# A minibinder against a hydrogenase maturation protease

This site on a hydrogenase maturation protease from Eubacteriales mixes exposed aliphatic and aromatic side chains with carboxylates and amides. The chemical problem is to cover the greasy parts without leaving the polar groups stripped of water and short of partners.

Target sequence: MIKVFGIGNILLGDDGIGVYVVDKIKNSKVSLKENIEFIVGETDFLYCINEIHKKDLVIIIDSTYLGKTCGSISVFNFKECNKFILKSKTSHEENLLDILIKEKPYINGYLLGIEIDKVEYSLNLSNNLFNKFEYICNDVLSIIENIINGGL

Starting minibinder, 90 residues: MAELTPEEREEYLRKREELREQAWRLVGQIVAPLIPEARDWTREELRASPLGKQFSDLLAAAEEEGWRRGHPSPMLTAMKQFRALMAAEQ

Modelled complex:
Amino acid sequence: MIKVFGIGNILLGDDGIGVYVVDKIKNSKVSLKENIEFIVGETDFLYCINEIHKKDLVIIIDSTYLGKTCGSISVFNFKECNKFILKSKTSHEENLLDILIKEKPYINGYLLGIEIDKVEYSLNLSNNLFNKFEYICNDVLSIIENIINGGL
Amino acid sequence: MAELTPEEREEYLRKREELREQAWRLVGQIVAPLIPEARDWTREELRASPLGKQFSDLLAAAEEEGWRRGHPSPMLTAMKQFRALMAAEQ
Repeated sequence: MIKVFGIGNILLGDDGIGVYVVDKIKNSKVSLKENIEFIVGETDFLYCINEIHKKDLVIIIDSTYLGKTCGSISVFNFKECNKFILKSKTSHEENLLDILIKEKPYINGYLLGIEIDKVEYSLNLSNNLFNKFEYICNDVLSIIENIINGGL
Repeated sequence: MAELTPEEREEYLRKREELREQAWRLVGQIVAPLIPEARDWTREELRASPLGKQFSDLLAAAEEEGWRRGHPSPMLTAMKQFRALMAAEQ
């Protein structure tokens, strides 16, 4: 099974981008493969971990703050993840990837990090990120398709 | 959840409560333009208000729906519904 998790805090503006993207894709019903599941995980990492089984390929859609162009997507393979990727998210105590590597290190997958503009108490994406939202969704779909087809 | 250590359960509940507190801050920001007195409400007063109780009910319903569907997204669902309710206030 391929499992795609939308991760983030929708109460903190752009931090929710992974949730919004996966929610959009889930409701548009991607039909590339019958064995793909889109899960809006928000910040419930224990729930997400419990949904991951030994044969699953995991794709995590989350926010990054790496100093890159807002809306750009960085792709990180779990096997190639290093301290720099973890530190890009270390302003938080833990994230789904940190827990997954610790609890289920045998799981293969990818982190798709969507570069954000700002974090603030808001239910809205920043104008910069919002204006790019449809392009971001299309890019995420394209990357997932490439992963499924063995392109990465 | 039944397989959590006591320490893991405490951390899970702490983070869940932190998220709920953040949600109530945003609910207050949504309500304040509509009800001027709400700007001065404590968190407890907001929760006890008619609109605060409506948000609590929406969140509880979203949690119940998430259990039935097997994929929880209660905060996204509850906030979408609450914003729609507040927009209908005109």

Every structure and every verdict on binding here is computed, not measured. Each step mutates the working design, the best one so far. Residues belong to the binder unless assigned to the target.

At the start, helix 1 lies against target N9, L11 and Y121, and reaches target D44 and L46 through Y12. Helix 5 covers target I10, L11, Y20 and L123, while the loop leading into it crosses target V40 and Y47.

## Helix 1 and the loop at target Y47

In the models, Q22I with R25W seems to diminish affinity. Q22 normally hydrogen-bonds to target N9, and both original residues lean on target Y121. Isoleucine cannot make that bond and tryptophan needs more room, but the variant has no reliable placement, so either explanation is a guess.

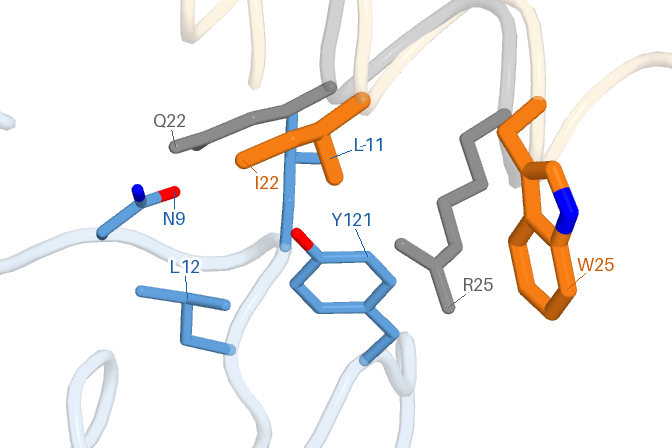
Q22I and R25W near target N9, L11, L12 and Y121, with old side chains gray, new ones orange and target residues blue. In every panel, a dashed line is a polar contact in that particular model; the text counts only contacts that most of the models share.

The Q29L, H71L variant is predicted to bind far less avidly than the working design. Q29 only grazes target Y121, whereas H71 hydrogen-bonds to target E37 and has a backbone hydrogen bond with target Y47. Losing the polar imidazole is a plausible cost, though the new complex is too uncertain to confirm it. The starting design stays.

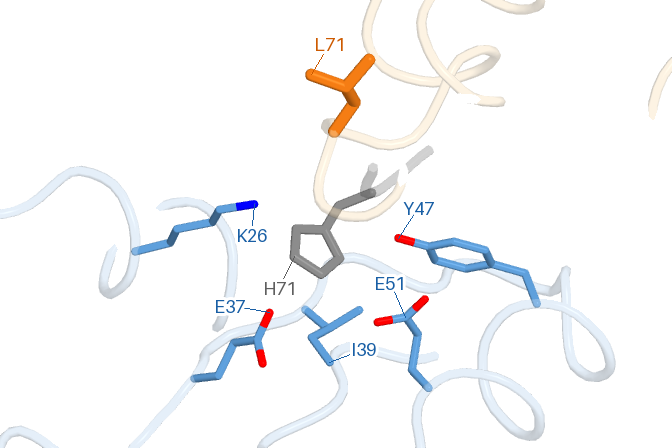
H71L among target K26, E37, I39, Y47 and E51.

## Helix 5 and its surroundings

Predicted affinity after K80R and R83Q stands above that of the working design. R80 keeps the salt bridge to target D23, and Q83 stays against target L123 while giving up the hydrogen bond to target N124. Elsewhere, A2 gains a backbone hydrogen bond with target N50, E8 pairs with target K102, Y12 reaches target F45, and R69 no longer sits near the like charge of target K26. The benefit may lie in these scattered adjustments, and both mutations are carried forward.

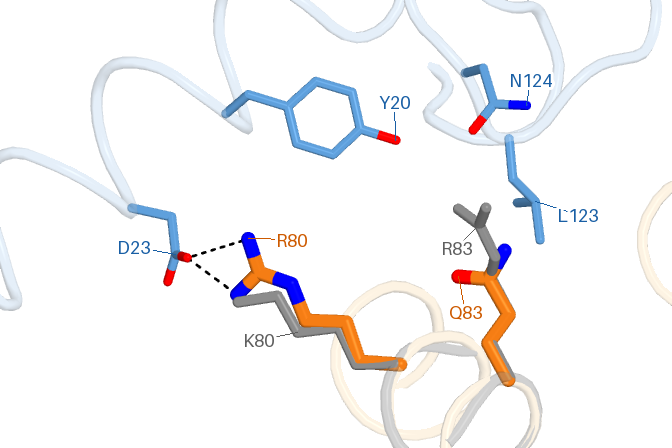
K80R and R83Q with target Y20, D23, L123 and N124.

If the binder takes on P72I and Q83D, its engagement is expected to be impaired. P72 rests on target Y47, but isoleucine merely brushes target V40; D83 still meets target L123. S73 gains a hydrogen bond to target E42, yet Y12 lets go of target D44 and E8 loses its salt bridge. That looks like a poor trade, and neither mutation is kept.

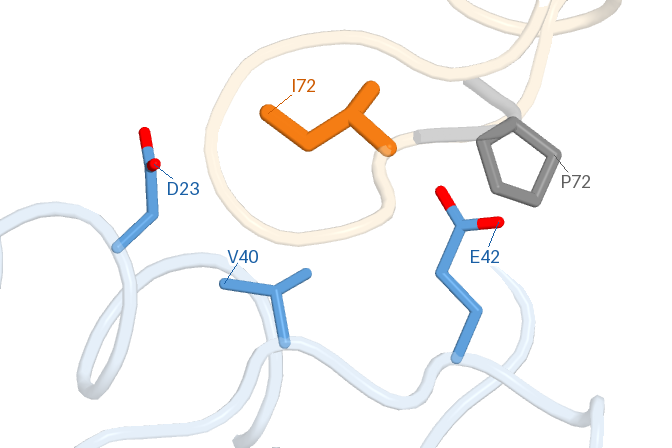
P72I near target D23, V40 and E42, with the old binder laid onto the new pose.

K53R with A78I seems to enhance computed affinity. Neither position touches the target consistently, before or after, so direct contacts do not explain it. The binder shifts, bringing H71 against target Y47 and P74 against target V40, while the links to target N50 and K102 lapse and E8 leaves the like charge of target E103. Altered packing within the binder could be responsible. Both mutations join the working design.

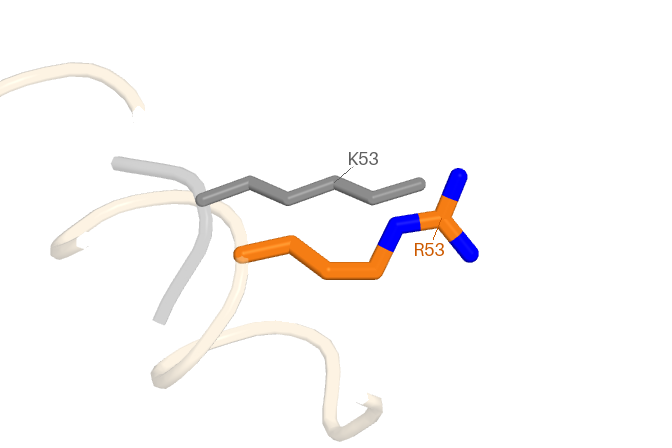
K53R, with no target residue close enough to draw.

## Around target I10 and L11

The M1Y, L19N variant is expected to bind less avidly than the working design. Position 1 has no lasting contact in either form. L19, however, lies against target L11, and asparagine only skims that residue and target N9. An amide is presumably a poor substitute where leucine meets leucine.

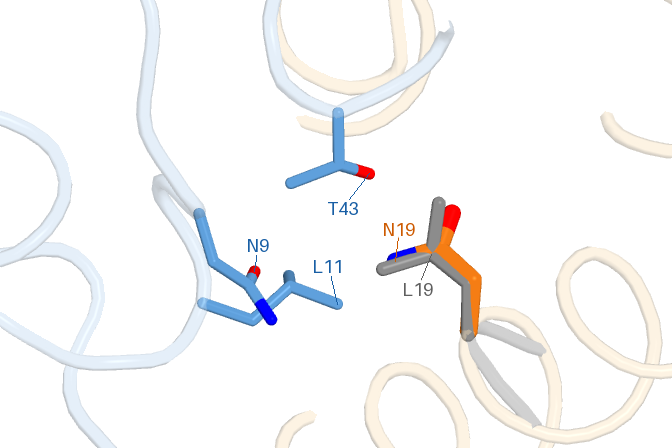
L19N beside target N9, L11 and T43.

Modelled affinity after L19S and L76H falls far below that of the working design, and no dependable pose emerges. Serine shortens the side chain that covers target L11. Histidine puts a polar ring where L76 fits against target Y20 and D23 and makes a backbone hydrogen bond with target E42. Losing either leucine could unseat the binder.

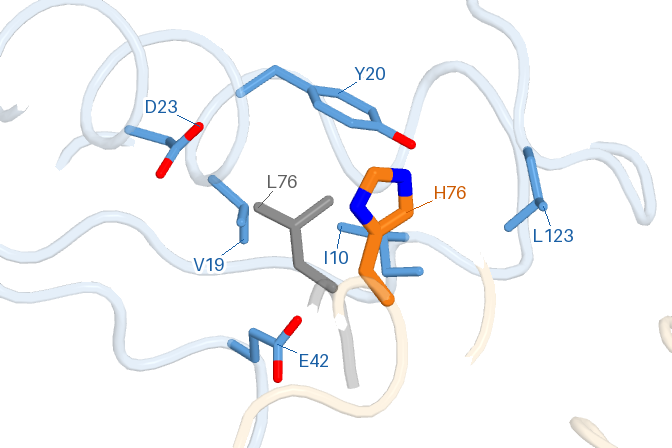
L76H with target I10, V19, Y20, D23, E42 and L123, the variant laid onto the earlier design's pose.

With P74F and M75N, engagement is predicted to be severely impaired. P74 sits on target V40, while M75 covers target I10 and L11 and has its own backbone bond with target E42. The variant cannot be placed with confidence. It may suffer from losing proline's restraint at the entry to helix 5, from putting an amide on a greasy patch, or both.

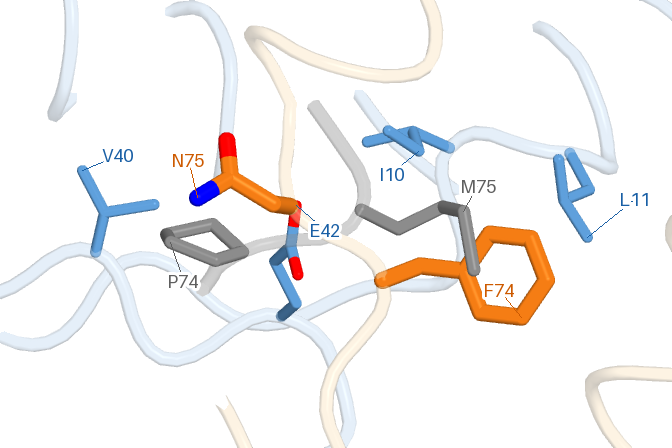
P74F and M75N near target I10, L11, V40 and E42.

M75I with M79L seems to diminish predicted affinity sharply, again leaving the pose unresolved. Both methionines cover target I10 and L11, and M79 also reaches target L123. Since the replacements are hydrophobic too, shape probably matters: a long, flexible methionine can settle where a branched side chain cannot. The working design is unchanged by these steps.

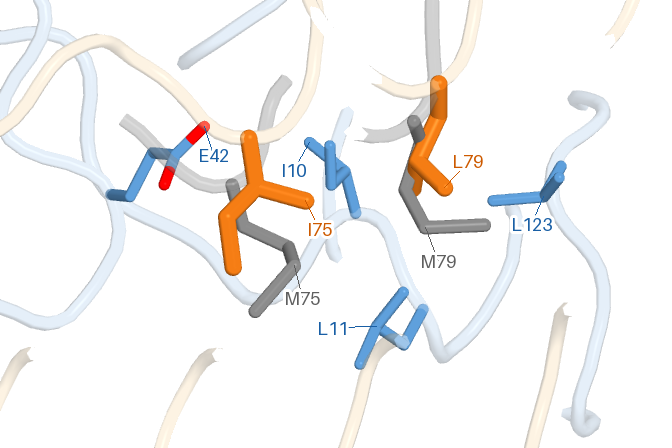
M75I and M79L with target I10, L11, E42 and L123.

## Along helix 1

The R25S, Q54E variant is predicted to bind less avidly than the working design. R25 lies along target Y121, a contact that serine loses, while position 54 stays clear of the target either way. The uncovered tyrosine is the simpler explanation, although the pair also makes the binder more negative.

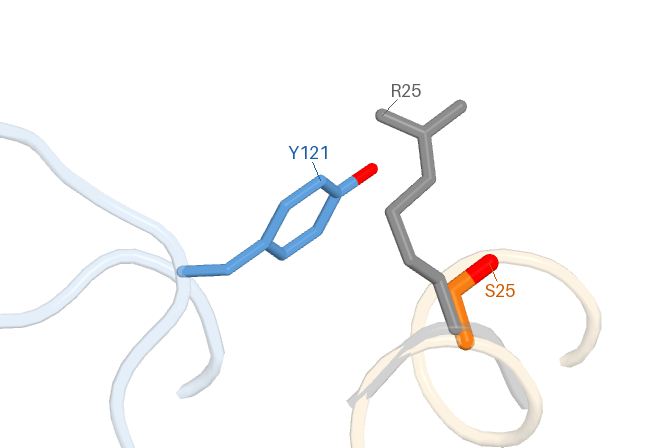
R25S beside target Y121.

Computed affinity after L19N and H71T stands far below that of the working design. N19 again makes only glancing contact, here with target L11 and T43. T71 still meets target Y47, but P74 comes off target V40, while E8 picks up target L46. The drop exceeds that of the earlier pair containing L19N, suggesting that threonine adds a cost in the loop.

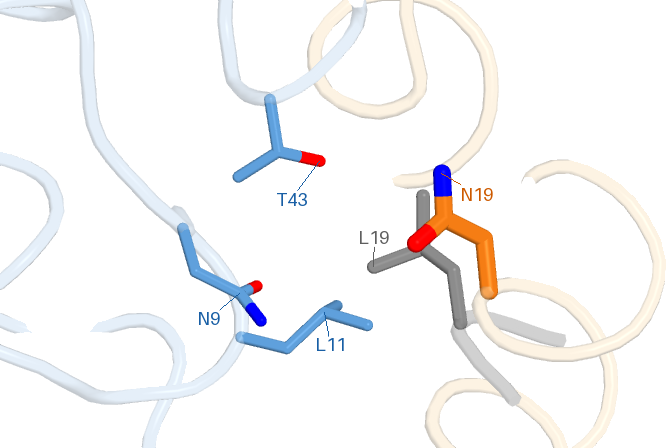
L19N with target N9, L11 and T43.

If the binder takes on I30L and P33E, its engagement is expected to be enhanced. Little changes locally: residue 30 grazes target L123 in both forms, and residue 33 has no stable partner. A2 regains its backbone bond with target N50, though E8 again approaches target E103. Replacing a helical proline may steady helix 1, but the contacts do not establish a cause. Both mutations are carried forward.

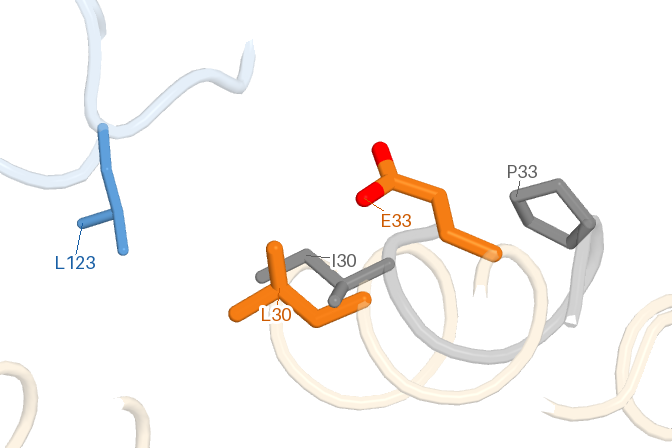
I30L and P33E with target L123.

## The N-terminal segment and the helical faces

E8R with Q22V seems to diminish modelled affinity. R8 turns the repulsion from target E103 into a salt bridge, and V22 nestles against target L11, L12 and Y121. However, the hydrogen bond from Q22 to target N9 disappears, as do A2's bond with target N50 and Y12's hold on target D44. The new contacts apparently do not repay those losses.

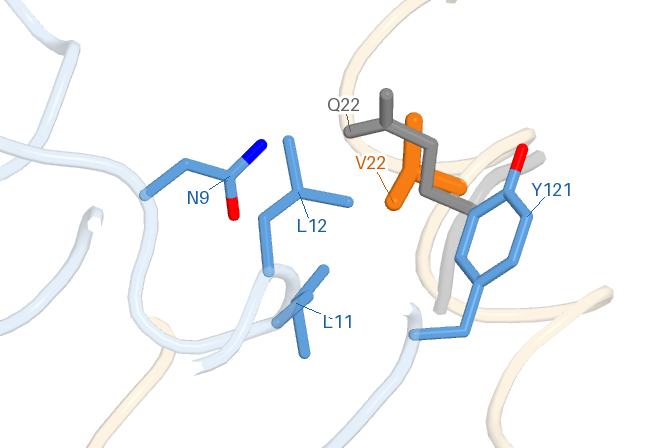
Q22V among target N9, L11, L12 and Y121.

The A2S, M79G variant is expected to bind far less avidly than the working design. S2 loses target N50, and glycine retains only a trace of contact with target L123 where methionine spanned target I10, L11 and L123. Q83 gains a hydrogen bond to target N124. The likeliest damage is the hole in the hydrophobic interface, perhaps compounded by glycine loosening helix 5.

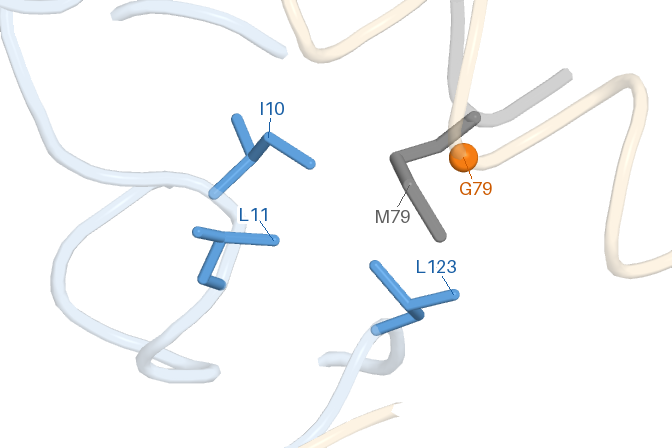
M79G with target I10, L11 and L123.

Predicted affinity after R25K and R80Q sits below that of the working design. Lysine still lies on target Y121, but neutral Q80 loses the salt bridge to target D23. The hydrogen bonds to target N50 and D44 also go, while K15 pairs with target E94. The missing charge at position 80 is a reasonable suspect.

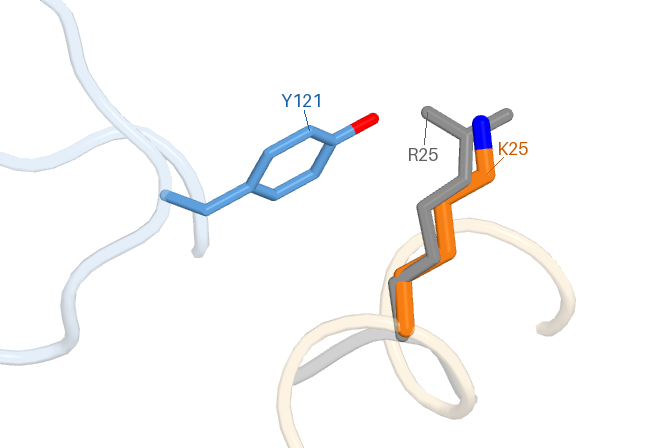
R25K beside target Y121.

With E11Q and Q22R, engagement is predicted to be greatly impaired. Position 11 goes from no regular contact to brushing target E94. Arginine gives up Q22's bond to target N9 and its seat on target Y121 for faint contacts with target N9, L11 and L12, and A2 loses its backbone bond. A long, charged side chain probably fits poorly in this partly greasy niche.

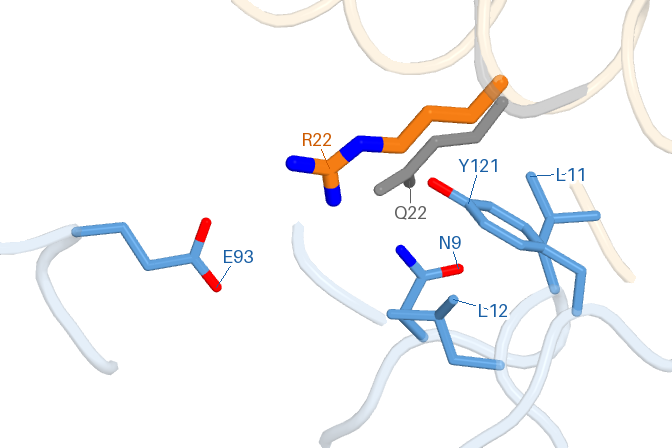
Q22R near target N9, L11, L12, E93 and Y121.

A2P with R80Q seems to lower computed affinity. Proline, which has no backbone NH, touches target N50 without the hydrogen bond. Q80 hardly reaches target D23, and Y12 loses its packing against target D44. Both steps containing R80Q fare worse, which argues for the salt bridge, but both also lose the bond to target N50.

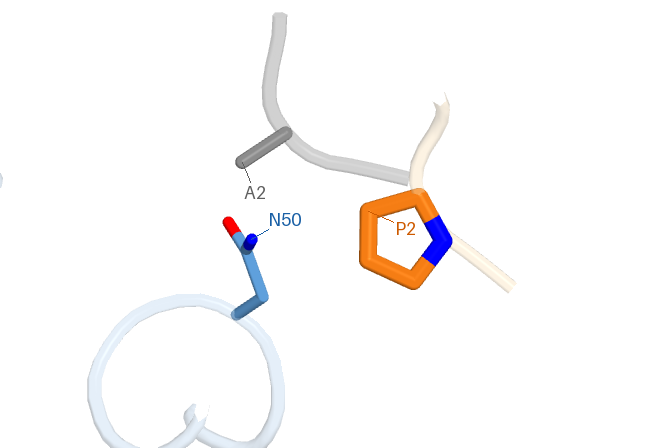
A2P at target N50, with the old binder laid onto the new pose.

The K15N, R25M variant is predicted to bind about as well as the working design. Position 15 trades a light touch on target N95 for equally light ones on target T43, F45 and E93. Methionine keeps the contact with target Y121, suggesting that arginine serves here mainly through its aliphatic stem. The pair is not adopted.

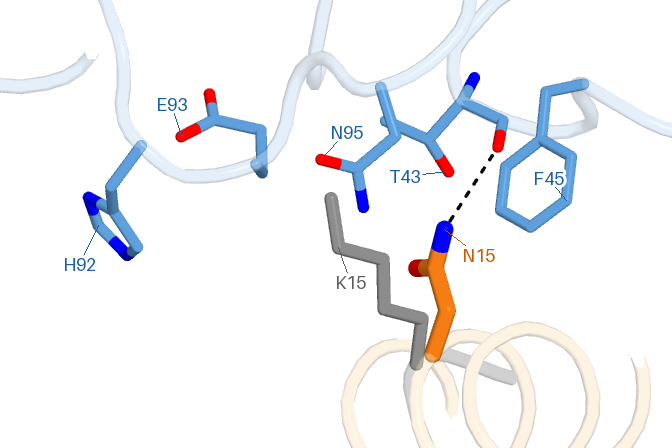
K15N near target T43, F45, H92, E93 and N95.

## The whole interface

The best design carries I30L, P33E, K53R, A78I, K80R and R83Q. It is predicted to bind far better than the start, with a confidently modelled interface.

Final sequence: MAELTPEEREEYLRKREELREQAWRLVGQLVAELIPEARDWTREELRASPLGRQFSDLLAAAEEEGWRRGHPSPMLTIMRQFQALMAAEQ

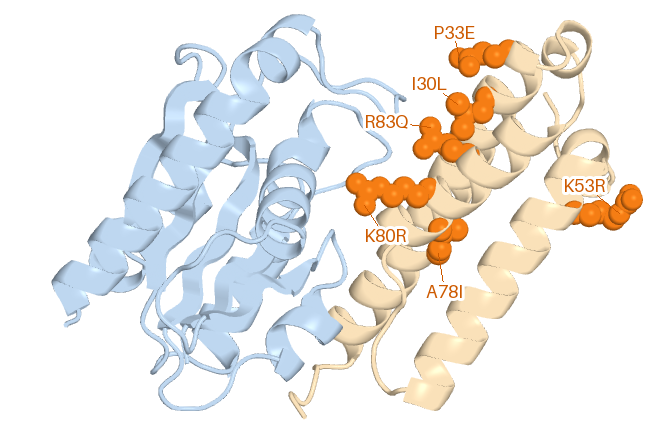
The final complex, with the target pale blue, the binder pale orange and side chains that differ from the start as orange spheres.

The predictions favor a close hydrophobic cover over target I10, L11 and L123, supplied by methionines at 75 and 79 and leucines at 19 and 26, with L76 against target Y20. Around that core they favor glutamine at 22 for target N9, a long side chain at 25 for target Y121, and a positive charge at 80 for target D23. H71 and P74 seat the loop on target Y47 and V40, while Y12 spans target D44, F45 and L46.

They disfavor polar or tiny residues in the core, branched replacements for the methionine pair, and trading Q22's hydrogen bond for grease or charge. Because mutations come in pairs, each single assignment remains an inference. The predicted gains come from changes at the rim or away from the interface that leave the core side chains in place.